Minibinder variants against a Drosophila phosphodiesterase delta subunit

A methionine in a short helical stretch stands out at this site on the probable cGMP 3',5'-cyclic phosphodiesterase subunit delta of Drosophila willistoni. All structures and binding outcomes here are computed, and none is measured.

Target sequence: MGSDDLSAGDKIQKGFQINNMILRDADSGKIIWQENKDFSAPDVEHEARVPIKILDMRAVSREINFSTIESMENFRLDQKVLFKGRIMEEWFFEMGFVGANTTNTWQSTIEAAPESQMMPAKVLNGNVTIQTSFYDNETLITKSVVRLYYI

Starting binder, 92 residues: NIDRWGRLTLDDVDFDGETRAIARQAEAAIAALEDPEAREIGGYLLQYFFYWALRYQREAEAAAGGDDARRRAREKMLQSARELKEIVEAEQ

Folding the sequences together gives this model.
Amino acid sequence: MGSDDLSAGDKIQKGFQINNMILRDADSGKIIWQENKDFSAPDVEHEARVPIKILDMRAVSREINFSTIESMENFRLDQKVLFKGRIMEEWFFEMGFVGANTTNTWQSTIEAAPESQMMPAKVLNGNVTIQTSFYDNETLITKSVVRLYYI
Amino acid sequence: NIDRWGRLTLDDVDFDGETRAIARQAEAAIAALEDPEAREIGGYLLQYFFYWALRYQREAEAAAGGDDARRRAREKMLQSARELKEIVEAEQ
């Protein structure tokens, strides 16, 4: 049996899961992609197949539906967008306080750097990963990797 | 596509000498790739690198931190040039 003195991050991680994720065109509100998967799960490279038209959008609205057993004082994400291991962008999102034993929906607006729009789908396809570090303040909860394919 | 952004060259960015040399090496390595598709992809990576470098340069010039911001930008440009070269060389 493991230890009863799990780290704060480990305790939060055990009770944390993403239930689904929705991407919308931030301007029209139209759903462009949706998955019912726990994209926060570590130790696996997740895959996401997104429509090519995402590359022409000014901004994407992302909704994350997640559940947590432990409360969090300042739930936040650090996301690195990598091309063949090179960081292209880094994004930061803060939700703040999250109550214990809740299910929440978190909307964030993602606006890619203008320079990223020059990269066509054939260059990006299968070569982009999103590395997300999930935090409560400075406590690391979990880290996940999603590889993007453009269809 | 890249045509909408305008094409840049090594002379469009104010690189320091070491970064310029590495970027020139990456440019030459791209031109030497035998696969036409690999050369096309390399061209996009090079253009992305130039635009990213310009963005960092401009942000550093605008930053209140002055010399520290410029130093950090130069370090990031150098690191990016090295990474570009490594990616291109791995395509051979």

The methionine is target Met118. The binder's N-terminal loop and helix 2 cover the target's Pro114 to Val123 stretch around it. Helix 2 also reaches target Phe83 and Met88, both in strands, while helix 3 meets target Lys84 and Arg86. Each variant is built on the template, the best design so far, and compared with it. All substitutions are in the binder.

Variant 1. A26I changes a helix 1 alanine with no lasting target contact, and Q47N shortens a helix 2 glutamine that grazes target Met118. The predicted outcome for engagement is essentially no change, so the template stays. Ile26 remains off the interface, Asn47 rests on Met118, and binder Asn1 gains hydrogen bonds. Binder Tyr48 loses its hydrogen bond to the target Met88 backbone, which may offset these gains.

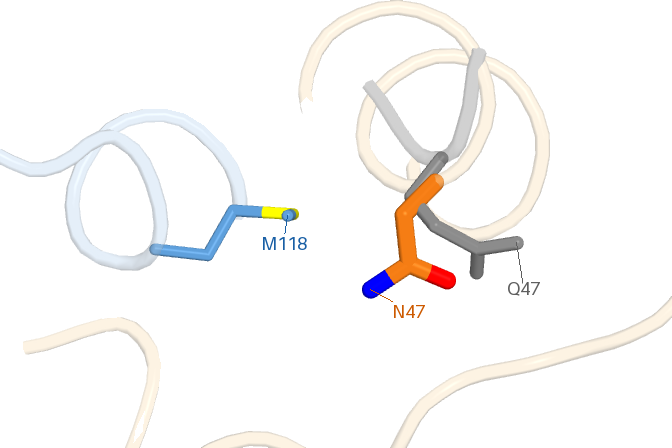
Q47N beside target Met118, with the old side chain gray, the new one orange and the target blue. In every panel, a dashed line is a polar contact in that particular model; the discussion ignores those that don't recur across predictions.

Variant 2. E83Y and A90S alter helix 3, where Glu83 forms a salt bridge with target Arg86 and Ala90 has no regular partner. Predicted binding is on par with the template, and neither is kept. Tyr83 lies against Arg86 and hydrogen-bonds to the backbone of target Phe83 and Arg86. The salt bridge and binder Tyr48's backbone bond disappear, suggesting an even trade.

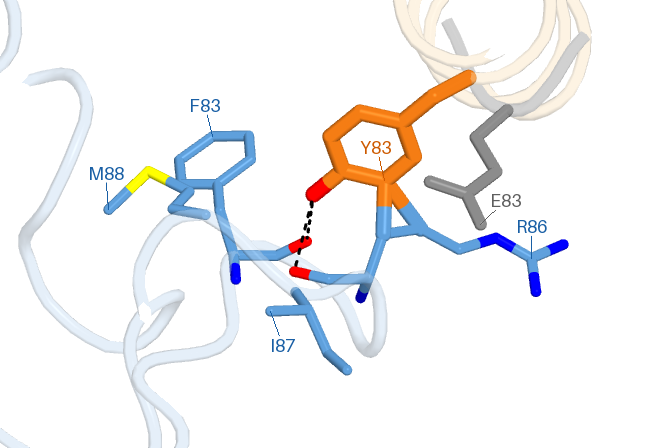
E83Y with target Phe83, Arg86, Ile87 and Met88.

Variant 3. I2R replaces a loop isoleucine that brushes target Met118, and W52K a helix 2 tryptophan that skims target Met88 and Glu115. The computed outcome is positive for binding, and this becomes the template. Arg2 forms a salt bridge with target Asp56, contacts Met118 and hydrogen-bonds to the target Met119 backbone. Lys52 hydrogen-bonds to the Met88 backbone and lies along Glu115. Long cationic side chains plausibly suit these acidic surroundings, though the credit cannot be divided.

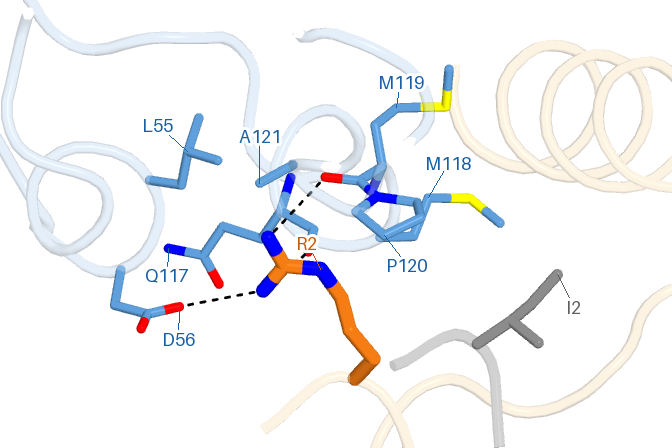
I2R near target Asp56, Met118 and Met119, with the old binder overlaid on the new pose.

Variant 4. I87Y enlarges a helix 3 isoleucine that leans on target Arg86. For binding, it is predicted to be neutral, and Ile87 stays. Tyr87 touches both Arg86 and target Lys84, but binder Glu91 loses its salt bridge to that lysine, perhaps cancelling the added packing.

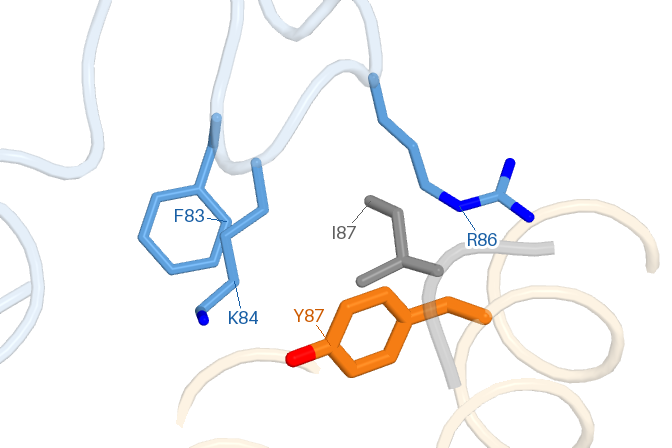
I87Y with target Phe83, Lys84 and Arg86.

Variant 5. W5Y replaces a loop tryptophan spread over target Pro114, Glu115, Gln117 and Met118, while A90S changes an alanine with no stable contact. Swapping in the pair is expected to leave about as good a binder, and the template stands. Tyr5 has no settled contact, and Ser90 only grazes target Arg86. Binder Tyr48 and Lys52 gain polar contacts with target Glu89, possibly compensating for the lost loop packing.

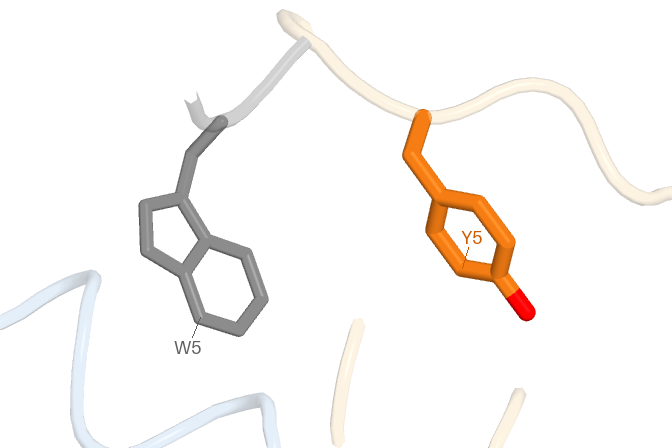
W5Y with the old binder overlaid on the new pose and no target residue near enough to draw.

Variant 6. W5Y alone replaces the same tryptophan, which covers target Pro114, Glu115, Gln117 and Met118. The predicted outcome is a slight improvement in engagement, and Tyr5 is carried forward. Here the smaller ring holds on to Pro114 and Met118, while target Glu89 again gains a hydrogen bond from binder Tyr48 and a salt bridge from binder Lys52. Having both the packing and these polar contacts may explain the small edge.

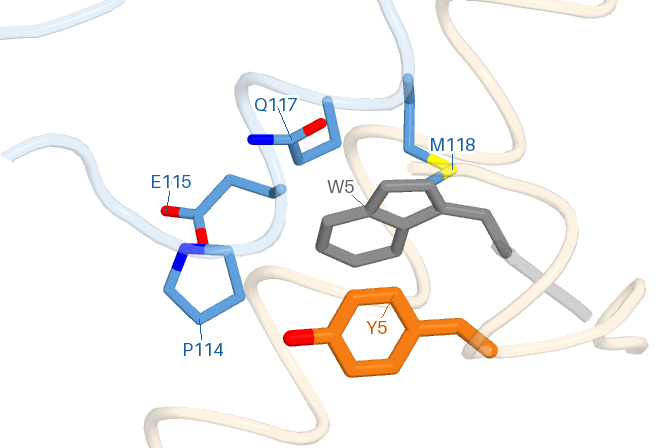
W5Y with target Pro114, Glu115, Gln117 and Met118.

Variant 7. I41M changes a helix 2 isoleucine seated on target Phe83 and Val123, and E91W removes a helix 3 salt bridge to target Lys84. Modelled binding is level with the template, which is retained. Met41 keeps the same partners, and Trp91 lies against Phe83 and Lys84. The new aromatic surface may only make up for the lost charge pair and binder Leu45's lost contact with Phe83.

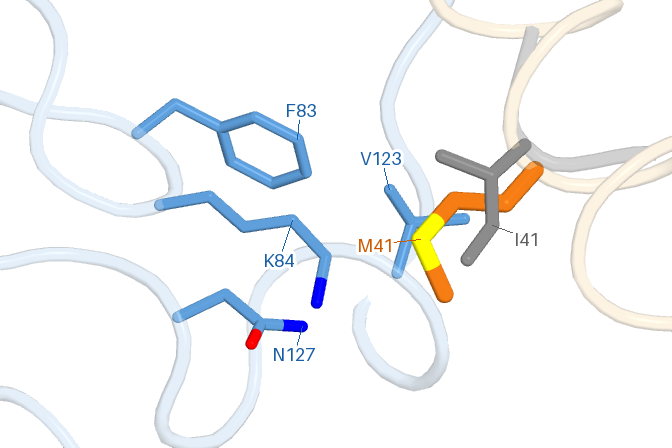
I41M with target Phe83, Lys84, Val123 and Asn127.

Variant 8. L45I reshapes a helix 2 leucine that spans target Phe83 and Met119. The computed outcome is negative for binding, so Leu45 stays. Ile45 reaches only Phe83, binder Ile41 leaves that ring, and binder Lys52 loses its salt bridge to target Glu89. Branching closer to the backbone probably fits this hydrophobic patch less well.

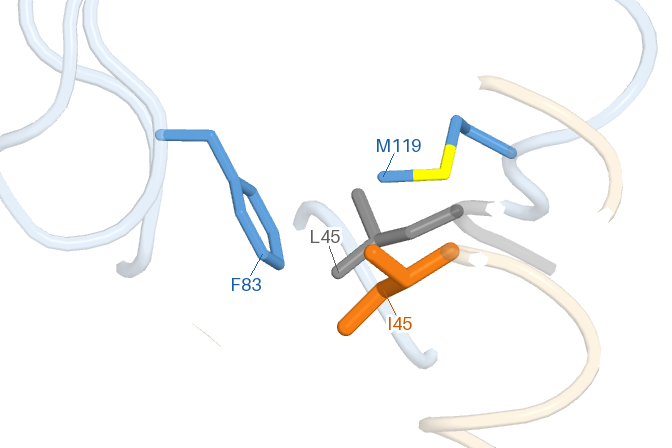
L45I with target Phe83 and Met119.

Variant 9. N1D changes the terminal asparagine, which brushes target Gln117, and M77Q a helix 3 methionine outside the interface. The pair is predicted to be neutral for binding and is not kept. Neither new residue holds a target contact, which may be why both are tolerated despite some shifts in packing elsewhere.

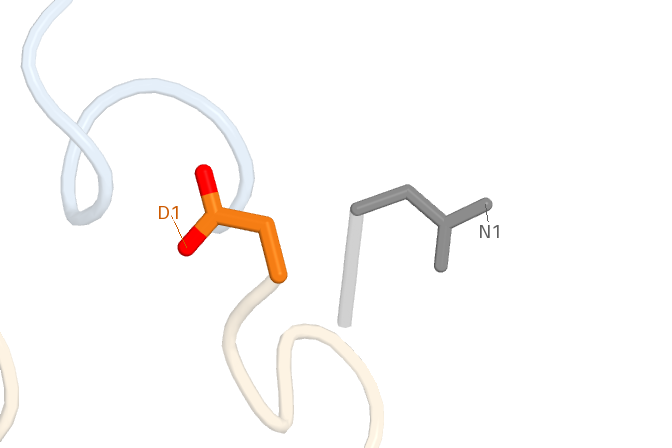
N1D with the old binder overlaid on the new pose and no target residue within drawing range.

Variant 10. Y51N removes a helix 2 ring lying on target Glu115 and Met118. Swapping it in is expected to give a slightly weaker binder, so Tyr51 stays. Asn51 keeps both partners, but packing thins elsewhere, including that of binder Gln47 on Met118. The small amide probably covers this surface less fully than the ring.

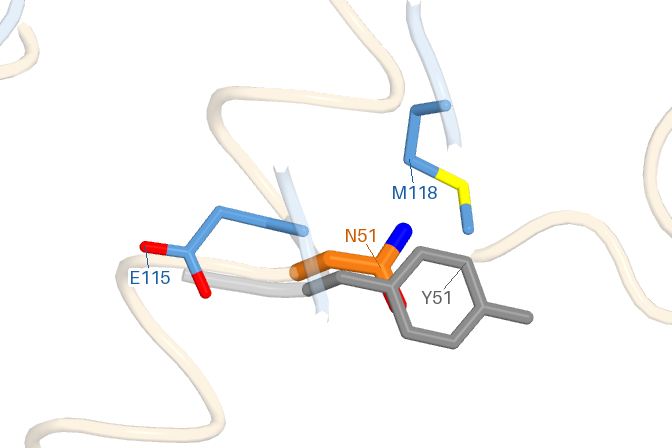
Y51N with target Glu115 and Met118.

Variant 11. Y48R and K52W fall one turn apart on helix 2. Tyr48 contacts target Met88, Glu115, Ser116 and Met119 and hydrogen-bonds to target Glu89. Lys52 bonds to the Met88 backbone, pairs with Glu89 and touches Glu115. The predicted outcome for engagement is a large loss, and the template stands. The binder can no longer be placed reliably, so new contacts cannot be read. Losing central aromatic packing and a charge pair together is a likely cause.

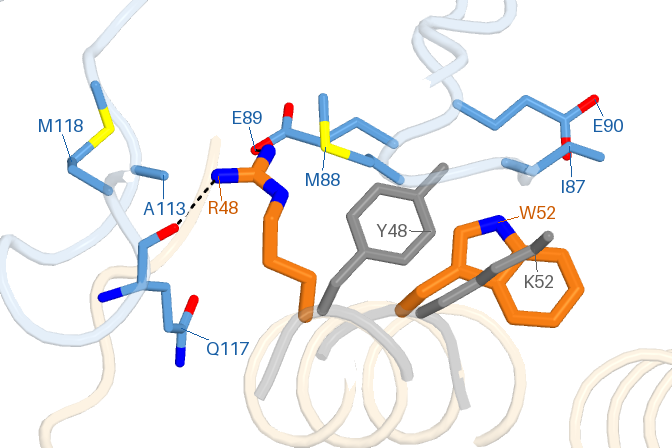
Y48R and K52W near target Met88, Glu89 and Met118, with the old binder overlaid on the new pose.

Variant 12. E40D shortens a helix 2 glutamate paired with target Lys122, and K52H replaces the lysine engaging target Met88, Glu89 and Glu115. Predicted binding is far worse than the template's, and both are dropped. No trustworthy bound arrangement emerges. Shorter, mostly neutral histidine probably cannot stand in for lysine, but Asp40 may also contribute.

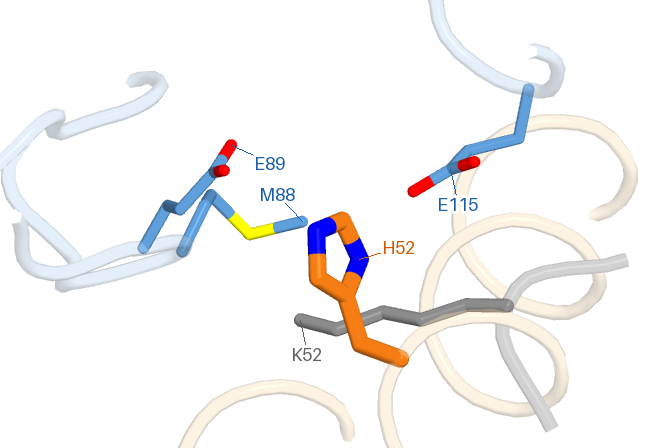
K52H with target Met88, Glu89 and Glu115.

Variant 13. E83Y and A90S return on a template where Glu83 only skims target Ile87 and Met88, and Ala90 grazes target Arg86. The computed outcome is strongly positive for binding, and both enter the template. Tyr83 settles on target Ile87 and Ser90 on Arg86, while binder Tyr48 and Lys52 add packing against target Glu89. Unlike in variant 2, Glu83 has no salt bridge to give up, which may explain why the same pair now helps.

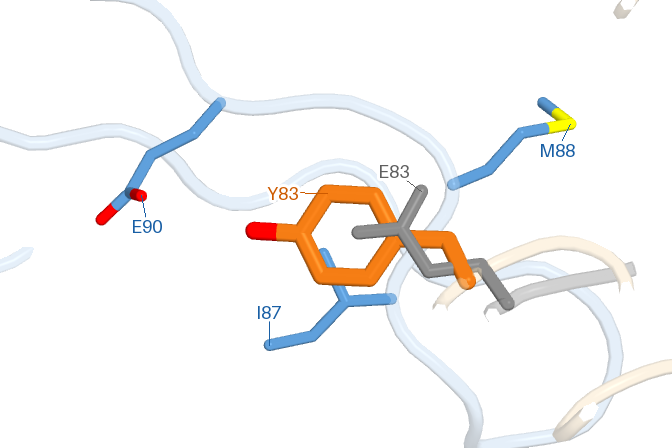
E83Y with target Ile87, Met88 and Glu90.

Variant 14. Q47L changes the helix 2 glutamine resting on target Met118, and I87M the helix 3 isoleucine nestled among target Phe83, Arg86 and Met88. The pair is predicted to be highly detrimental to binding and is set aside. Leu47 still touches Met118, but binder Met87 keeps only Arg86, and binder Arg2 loses its packing around Met118. Looser packing in either region could be responsible.

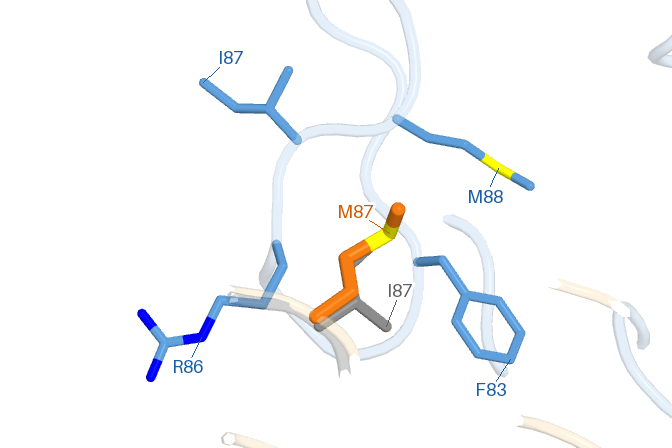
I87M with target Phe83, Arg86, Ile87 and Met88.

Variant 15. Y83D and S90E put acids on helix 3, where Tyr83 contacts target Ile87 and Ser90 contacts target Arg86. Swapping them in is expected to leave a far weaker binder, so the template stays. Glu90 forms a salt bridge with Arg86, but Asp83 scarcely reaches the target, and binder Tyr48 loses its hydrogen bond to target Glu89. New charge pairing apparently cannot repay these losses.

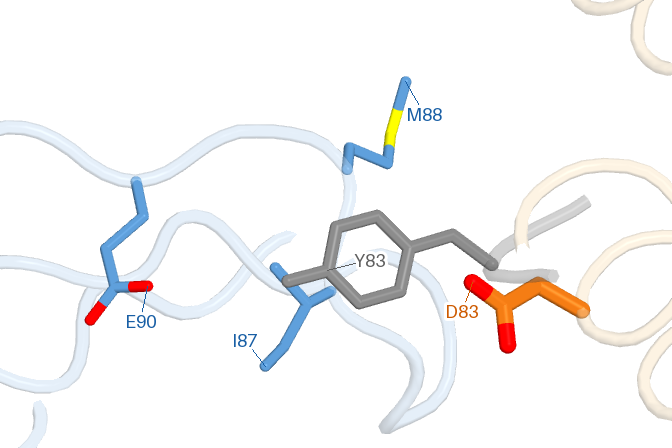
Y83D with target Ile87, Met88 and Glu90.

The best design overall is variant 13, carrying I2R, W5Y, W52K, E83Y and A90S. Its interface is modelled with confidence, and its predicted binding is far better than that of the starting design.

Final sequence: NRDRYGRLTLDDVDFDGETRAIARQAEAAIAALEDPEAREIGGYLLQYFFYKALRYQREAEAAAGGDDARRRAREKMLQSARYLKEIVESEQ

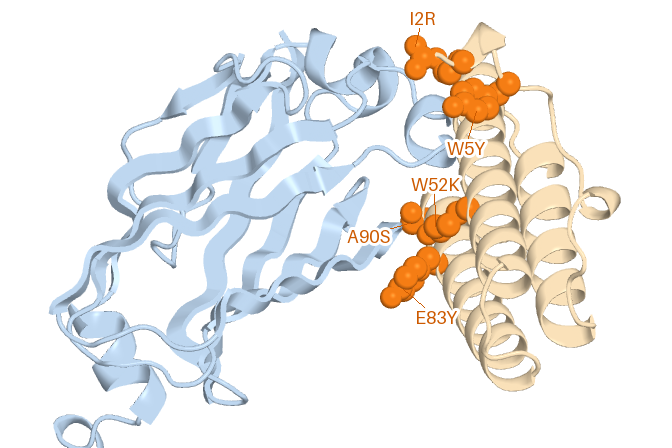
The final complex, with the target pale blue, the binder pale orange and side chains that differ from the start as orange spheres.

The predictions favor an interface centered on binder helix 2. Aromatic Tyr48 and long, cationic Lys52 both engage target Met88, Glu89 and Glu115, and binder Arg55 pairs with Glu115. Leucine at binder position 45 bridges target Phe83 and Met119, with a hydrophobic neighbor at 41, and tyrosine at 51 is mildly preferred over asparagine. In the binder's loop, Arg2, introduced together with Lys52, lies against target Gln117 and Met118, as does Tyr5.

On helix 3, the predictions favor Tyr83 and Ser90 as a pair, though only once the loop and Lys52 substitutions are present. Between them, binder Ile87 fits against target Phe83, Arg86 and Met88. The substitutions to avoid are isoleucine at 45, acids at both 83 and 90, Q47L with I87M, and replacing Lys52 along with Tyr48 or Glu40. All the large predicted losses come from paired substitutions, so none can be assigned to a single residue.